The target is an ANTAR domain-containing protein from Streptomyces.

Target sequence: MRAGEVAWGDDLLDPAVVELRAEIARLRRGLSDRAVIDQALGMMMALVPCPHEQAGDLLMDVARRCGLSRREVAVALVATSEGSPFPEHLDHALRGALRRLHKAEGKS

Starting nanobody binder, numbered sequentially along the chain: EVQLVESGGGLVEAGGSLRLSCVASGLFAQFYDRAWFRQVPGQEREFVSHINVDDGSTYYADSVKGRFTISRDNAKNAMYLQMNELKPDDTAVYYCAALLLGNPNYRRASAYRFWGQGTQVTVSS

The two are predicted to dock like this:
Amino acid sequence: MRAGEVAWGDDLLDPAVVELRAEIARLRRGLSDRAVIDQALGMMMALVPCPHEQAGDLLMDVARRCGLSRREVAVALVATSEGSPFPEHLDHALRGALRRLHKAEGKS
Amino acid sequence: EVQLVESGGGLVEAGGSLRLSCVASGLFAQFYDRAWFRQVPGQEREFVSHINVDDGSTYYADSVKGRFTISRDNAKNAMYLQMNELKPDDTAVYYCAALLLGNPNYRRASAYRFWGQGTQVTVSS
Repeated sequence: MRAGEVAWGDDLLDPAVVELRAEIARLRRGLSDRAVIDQALGMMMALVPCPHEQAGDLLMDVARRCGLSRREVAVALVATSEGSPFPEHLDHALRGALRRLHKAEGKS
Repeated sequence: EVQLVESGGGLVEAGGSLRLSCVASGLFAQFYDRAWFRQVPGQEREFVSHINVDDGSTYYADSVKGRFTISRDNAKNAMYLQMNELKPDDTAVYYCAALLLGNPNYRRASAYRFWGQGTQVTVSS
């Protein structure tokens, strides 16, 4: 093994630096995903209104019914708050979720 | 948050007609059922009519049944109350109100989260 392989001269080629950069990128993507989900949770908390935990349940209910991730639903909700049309399948899923929410409250 | 603006109130003789309008705006307005309530000074708000945002089902207080008709135009986020055969007892401030869909308490004013500022209807004898 020659020094040239270890000293290719660029920090980007060092295995430890490559691992750290990959981990930084992964963490940055995770923070970005969390930010849009948190925005959507805030919108759900304001809509009902409801506590954070119930907003999470509501978002998950919509995602499950649409066959989408929470992130995908969150992106669509945030886009609607910025003036984009609300997709019909998400509209339908959210209506169902809200009706189930009140049905559960009525039973308690 | 849903904002509601009423219009169409006024002075009318007994037996006459008026049409009230309520225009809704705001994020998620399509997820709220709409209703009319009315209030005479010194009394609690009285349920008048309700329309379901999903299937358009309508409900009326007994005192107005057959004389009042609630309708909607979802494209305009608008709701209307056609009031026919008006009586002096119909004199009140009329309020448009919004109730999260699925809530069964459509006759109870306390269940409604958003309210307009009201429009005066006066029926002279």

Every structure and binding outcome here comes from computational prediction, with nothing measured.

Trial 1. What would you expect if the binder were given the mutation L100Y?

Result: Expect much weaker binding. Leu100, in the binder's CDR3 loop, rests against target Leu47, Val48, Leu98 and His102, whereas the tyrosine variant has no reliable placement. A larger ring with a polar tip may fit this mostly hydrophobic patch poorly. The starting design remains the baseline, the best design so far.

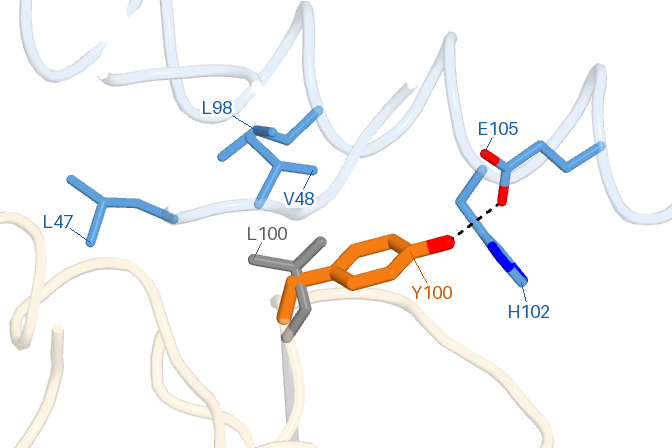
L100Y is shown with the old side chain in gray, the new one in orange, and target Leu47, Val48, Leu98, His102 and Glu105 in blue. Throughout, dashed lines are the polar contacts of just the one model drawn; the description keeps to bonds found in a majority of the models.

Trial 2. Do Y32F and D54A together make the binder bind better?

Result: Yes, predicted binding goes up. In CDR1, Phe32 still touches target Leu47 but lacks the tyrosine's hydrogen bond to its backbone. In CDR2, Ala54 gives up salt bridges to target Arg95 and Arg99 and lies against Asp91. The binder shifts, and its Gln30 trades a hydrogen bond with target Arg95 for one with the Ser84 backbone. The new fit may outweigh the lost bonds, though neither mutation can be credited alone. Both enter the baseline.

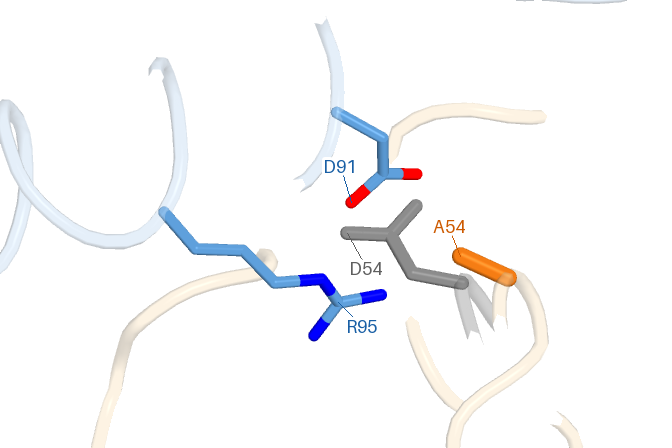
D54A is shown near target Asp91 and Arg95, with the old binder laid onto the new pose.

Trial 3. Is N52L favourable or unfavourable for binding?

Result: Strongly unfavourable, by prediction. Asn52 in CDR2 hydrogen-bonds to target Arg95. Leucine touches that arginine but cannot form the bond, which suggests that this position needs a polar partner for it. The baseline keeps Asn52.

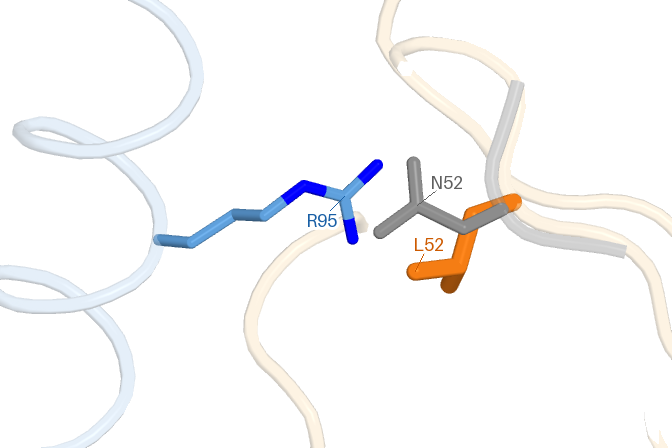
N52L is shown beside target Arg95.

Trial 4. Does G at position 31, the mutation F31G, leave binding better or worse than the baseline?

Result: Far worse in the model. Phe31 in CDR1 nestles among target Met43, Leu47, Leu77, Thr80, Phe86 and Leu94. Glycine removes the whole side chain, and no convincing complex forms. The ring probably serves as a hydrophobic anchor, and it stays.

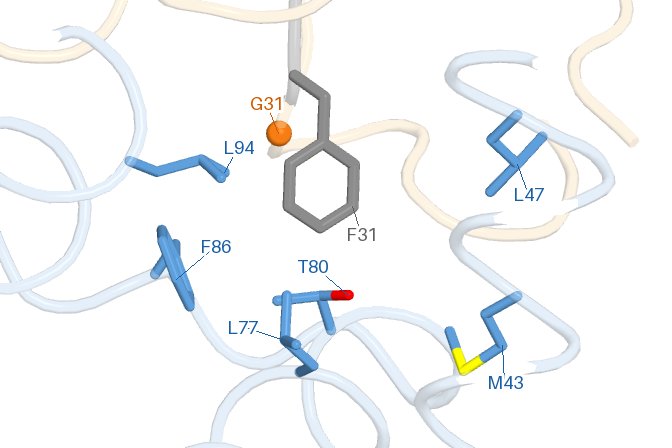
F31G is shown among target Met43, Leu47, Leu77, Thr80, Phe86 and Leu94.

Trial 5. If the baseline acquires F28Y and Q30R, which way does binding move?

Result: Sharply downward, the prediction says. In CDR1, Tyr28 keeps contact with target Met43 and Leu47 but exchanges Ala46 for Ser81. Binder Arg30 bonds to the target backbone at Gly83 instead of Ser84, and binder Phe31 loses touch with target Phe86. Disturbing that anchor may be the cost, but either mutation could be responsible. Neither is kept.

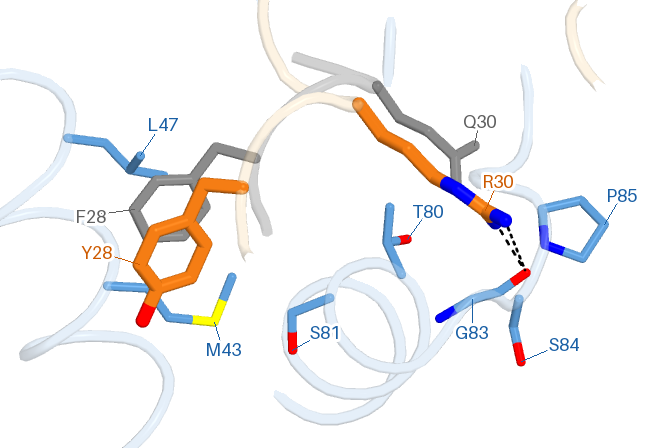
Q30R and F28Y are shown with target Met43, Leu47, Thr80, Ser81, Gly83, Ser84 and Pro85.

Trial 6. What is the expected affinity change for G102Y?

Result: A large predicted decrease. Gly102 in CDR3 only grazes target Arg95 and Arg99, yet with tyrosine the binder's placement becomes uncertain. The loop may need glycine's small size or backbone flexibility. The baseline is unchanged.

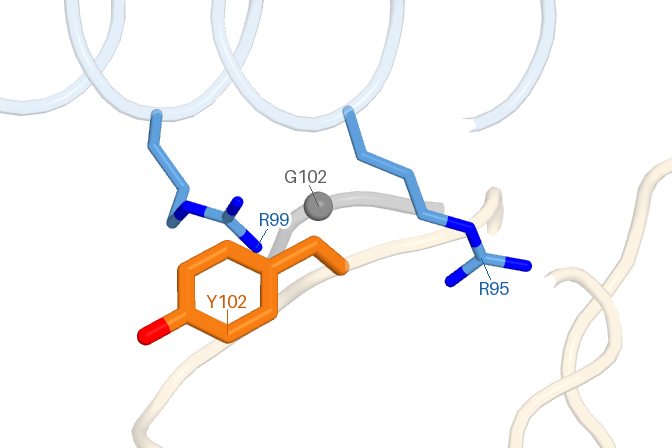
G102Y is overlaid on the earlier pose near target Arg95 and Arg99.

Trial 7. What would you expect from F28M combined with F32E?

Result: Expect far weaker binding. Binder Phe28 and Phe32 both lean on target Leu47, with Phe28 also reaching Met43 and Ala46. The variant finds no dependable fit and is dropped. A charge beside Leu47 is plausibly costly, although the methionine may contribute too.

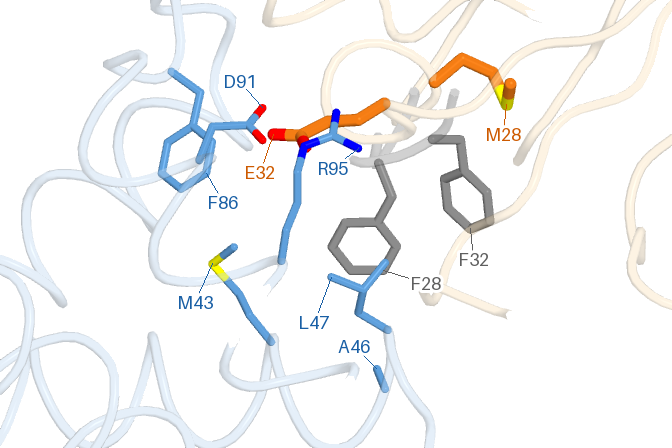
F28M and F32E are overlaid on the earlier pose with target Met43, Ala46, Leu47, Phe86, Asp91 and Arg95.

Trial 8. Does pairing L27K with G102N improve binding?

Result: No, it is predicted to bind much worse. Binder Leu27 touches target Ser81, and binder Gly102 skims target Arg95 and Arg99. The variant's contacts cannot be assigned with confidence. A need for glycine would again fit, but the lysine's effect is not separated out. Both are discarded.

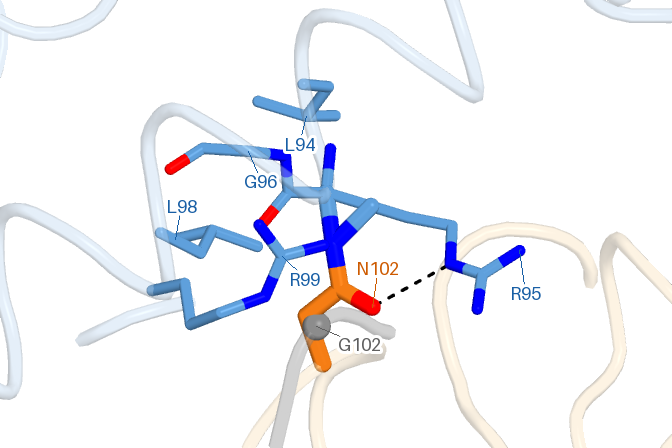
G102N is shown near target Leu94, Arg95, Gly96, Leu98 and Arg99.

Trial 9. Would R113Q be favourable or unfavourable?

Result: Highly unfavourable for modelled binding. Arg113 in CDR3 hydrogen-bonds to the backbone of target Leu47 and Val48, and the glutamine variant has no clear binding position. Being shorter and uncharged, glutamine may be unable to replace those bonds. Arg113 stays.

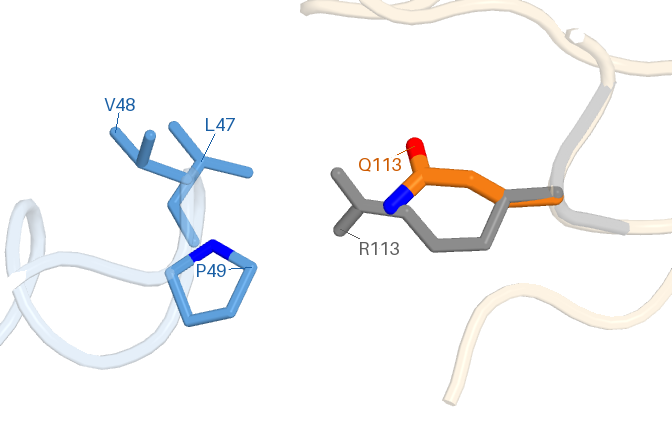
R113Q is overlaid on the earlier pose beside target Leu47, Val48 and Pro49.

Trial 10. Is binding better or worse than the baseline with N52G?

Result: Worse, as computed. Glycine loses the hydrogen bond to target Arg95 and hardly reaches it. Binder Gln30 also loses its bond to target Ser84, and binder Leu100 its contact with target Leu98. The penalty is milder than with leucine, but both results suggest that the asparagine's bond matters. Asn52 is retained.

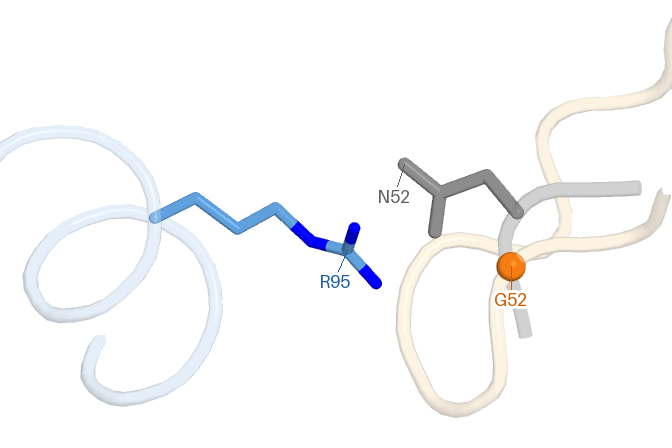
N52G is shown beside target Arg95.

Trial 11. In which direction would D55W and R113Y move binding?

Result: Steeply downward, by prediction. Asp55 in CDR2 has no consistent target contact, while binder Arg113 bonds to the target backbone at Leu47 and Val48. With both aromatics, no trustworthy complex emerges. Losing the arginine could suffice, given trial 9, though tryptophan may also hurt. The baseline stands.

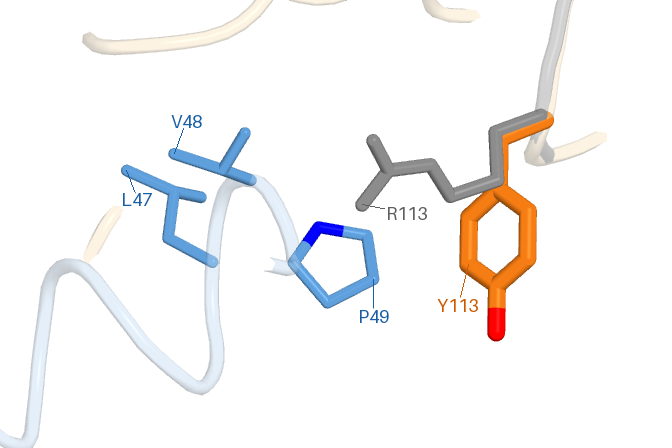
R113Y is overlaid on the earlier pose beside target Leu47, Val48 and Pro49.

Trial 12. What affinity change is expected for L27N?

Result: A predicted increase. Leu27 in CDR1 lies against target Ser81, whereas asparagine only brushes Thr80 and Ser81. The contacts do not explain the gain, though a small polar residue may suit this polar edge. Asn27 joins the baseline.

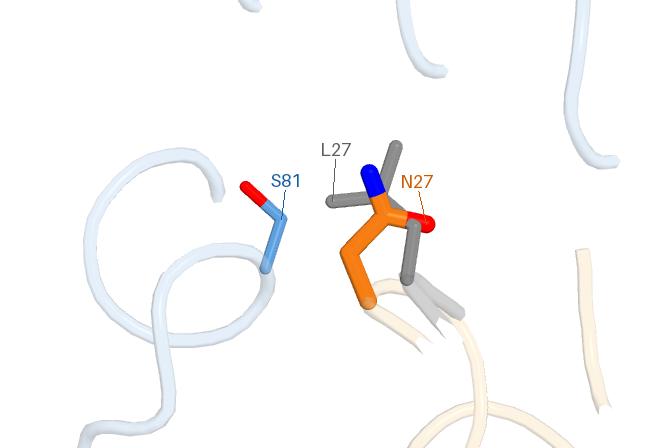
L27N is shown beside target Ser81.

Trial 13. What would you expect if P104I were applied?

Result: Expect stronger binding. Pro104 in CDR3 contacts target His102, while isoleucine settles against target Arg99. It may pack well along the arginine's nonpolar stem, or removing proline may relax the loop. Ile104 is carried forward.

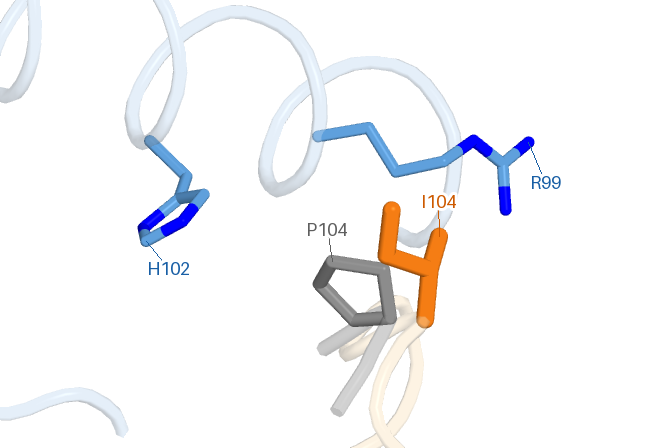
P104I is shown with target Arg99 and His102.

Trial 14. Does F31Y make the binder bind better?

Result: No, predicted binding falls a long way. Binder Phe31 now sits among target Leu47, Leu77, Thr80, Phe86 and Leu94. Tyrosine adds only a hydroxyl, yet the variant cannot be placed reliably. The largely nonpolar pocket may lack room or a partner for that group. Phe31 remains.

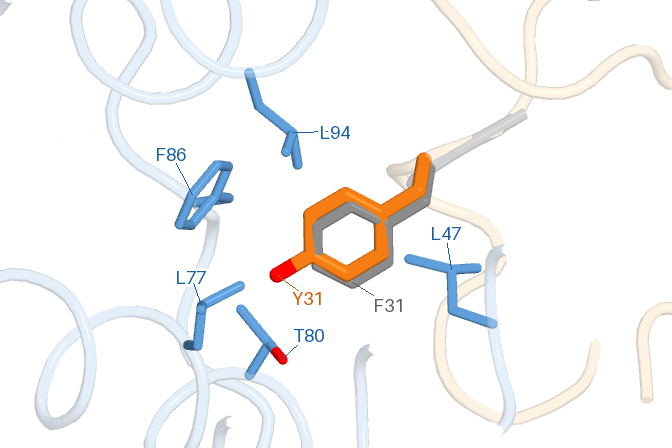
F31Y is overlaid on the earlier pose among target Leu47, Leu77, Thr80, Phe86 and Leu94.

Trial 15. Is the combination of F31V and D33T favourable or unfavourable?

Result: Very unfavourable in the prediction. Binder Phe31 occupies the hydrophobic pocket, and Asp33, also in CDR1, forms a salt bridge with target Arg95. The variant gives no credible arrangement. Valine probably underfills the pocket and threonine lacks the charge, but their shares of the loss are unknown. Neither is adopted.

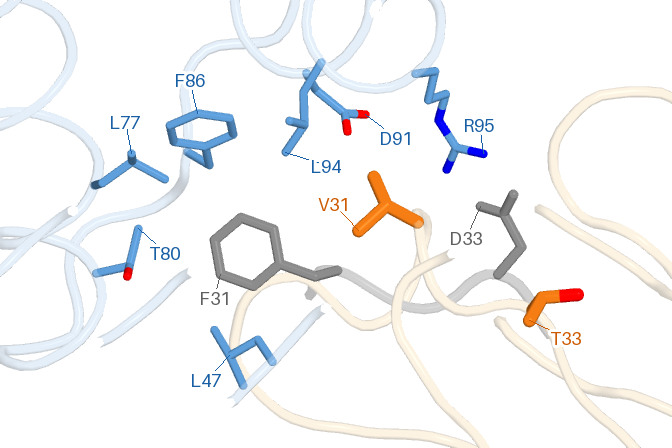
F31V and D33T are shown with target Leu47, Leu77, Thr80, Phe86, Asp91, Leu94 and Arg95.

Trial 16. Do F28Y and R113H leave binding better or worse than the baseline?

Result: Much worse, as modelled. Binder Phe28 rests on target Ala46 and Leu47, beside the backbone held by binder Arg113. The variant's position is unresolved. Histidine may be too short for the arginine's bonds, but F28Y has appeared in another losing pair, so either could matter. The baseline holds.

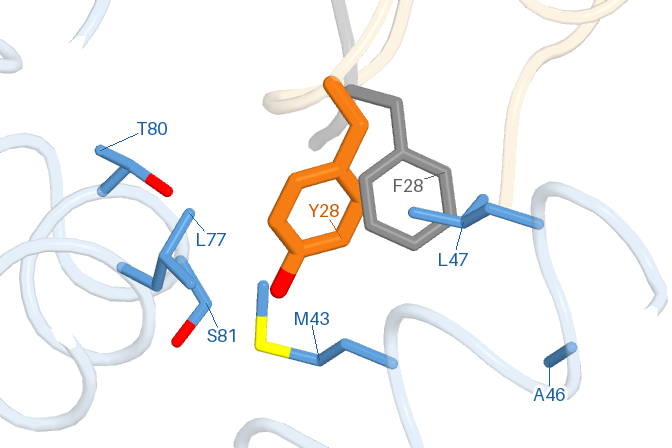
F28Y is shown with target Met43, Ala46, Leu47, Leu77, Thr80 and Ser81.

Trial 17. If the baseline takes on F31W and L100I, where does binding go?

Result: Far downward in the model. Binder Trp31 gains a hydrogen bond to target Asp91 but loses Leu47 and Thr80. Binder Ile100 keeps target Val48 and Leu98 but also loses Leu47. The binder shifts, and its Gln30 no longer bonds to target Ser84. Poorer coverage of Leu47 may outweigh the new bonds, including those from binder Asn27 to the target backbone. The two effects cannot be separated, and both mutations are dropped.

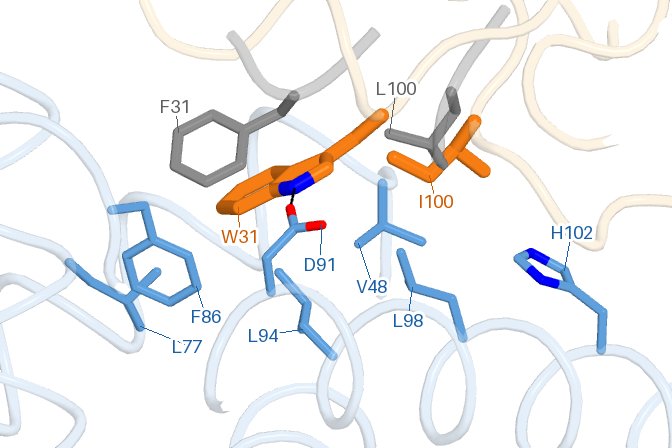
F31W and L100I are shown with target Val48, Leu77, Phe86, Asp91, Leu94, Leu98 and His102.

Trial 18. What is the expected affinity change for D33M?

Result: A large computed decrease. Methionine cannot reproduce the salt bridge from binder Asp33 to target Arg95, and no well-defined complex results. As a lone mutation, this supports a role for the negative charge more directly than trial 15 does. Asp33 stays.

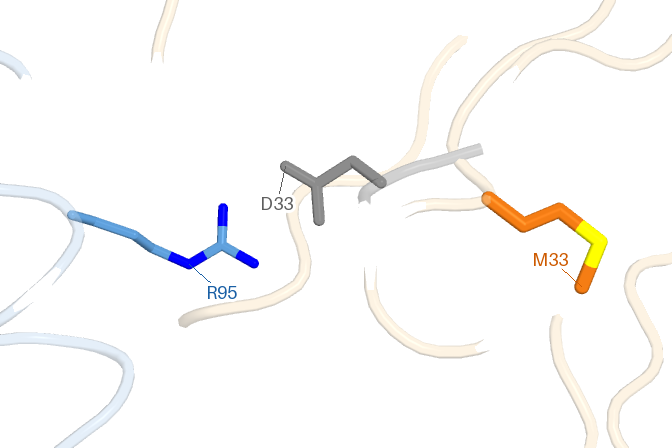
D33M is overlaid on the earlier pose beside target Arg95.

Trial 19. What would you expect from D55T?

Result: Expect much weaker binding. At binder position 55, aspartate and threonine both make only glancing contact with target Glu88. Binder Phe28 loses target Ala46, but these contacts hardly account for so large a drop. The baseline keeps Asp55.

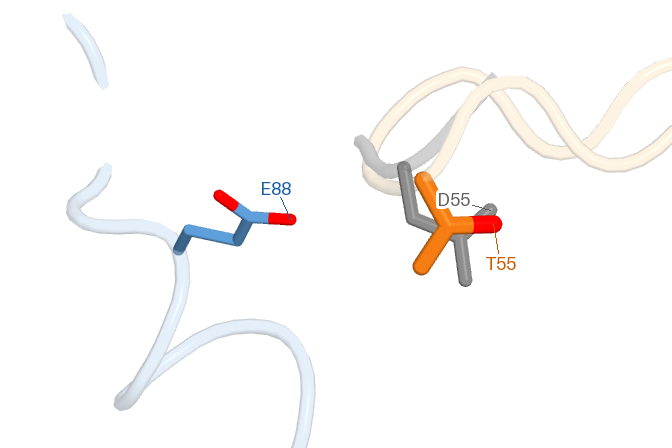
D55T is shown near target Glu88.

The best design overall comes from trial 13 and carries L27N, Y32F, D54A and P104I. It has a confidently modelled interface and is predicted to bind far better than the starting nanobody.

Final sequence: EVQLVESGGGLVEAGGSLRLSCVASGNFAQFFDRAWFRQVPGQEREFVSHINVADGSTYYADSVKGRFTISRDNAKNAMYLQMNELKPDDTAVYYCAALLLGNINYRRASAYRFWGQGTQVTVSS

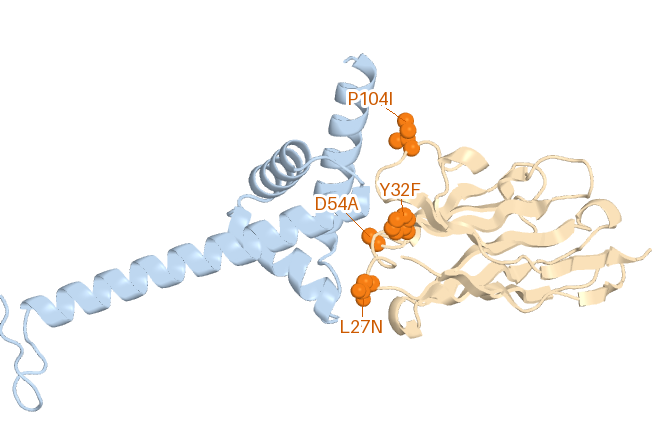
The whole final complex is shown with the target in pale blue, the binder in pale orange and the side chains that differ from the start as orange spheres.

The predictions favour a binder that covers the target's hydrophobic helical surface with closely fitting side chains. Binder Phe31 fills the pocket around target Leu77, Phe86 and Leu94, while binder Phe28, Phe32 and Leu100 gather around target Leu47. Binder Leu101 and Ile104 extend the packing along the target helix from Leu94 to Arg99.

They also favour specific polar partners: an acidic Asp33 and a hydrogen-bonding Asn52 for target Arg95, the long Arg113 for the target backbone at Leu47 and Val48, and Gln30 for the backbone at Ser84 and Phe86. Elsewhere on the binder they prefer Asn27, and Ala54 in combination with Phe32.

The changes to avoid, on these predictions, are resizing binder Phe31 or adding a hydroxyl to it, putting tyrosine at position 100, and removing the polar groups at positions 33, 52 and 113. Binder Gly102 and Asp55 are also best retained, even though they make little contact with the target.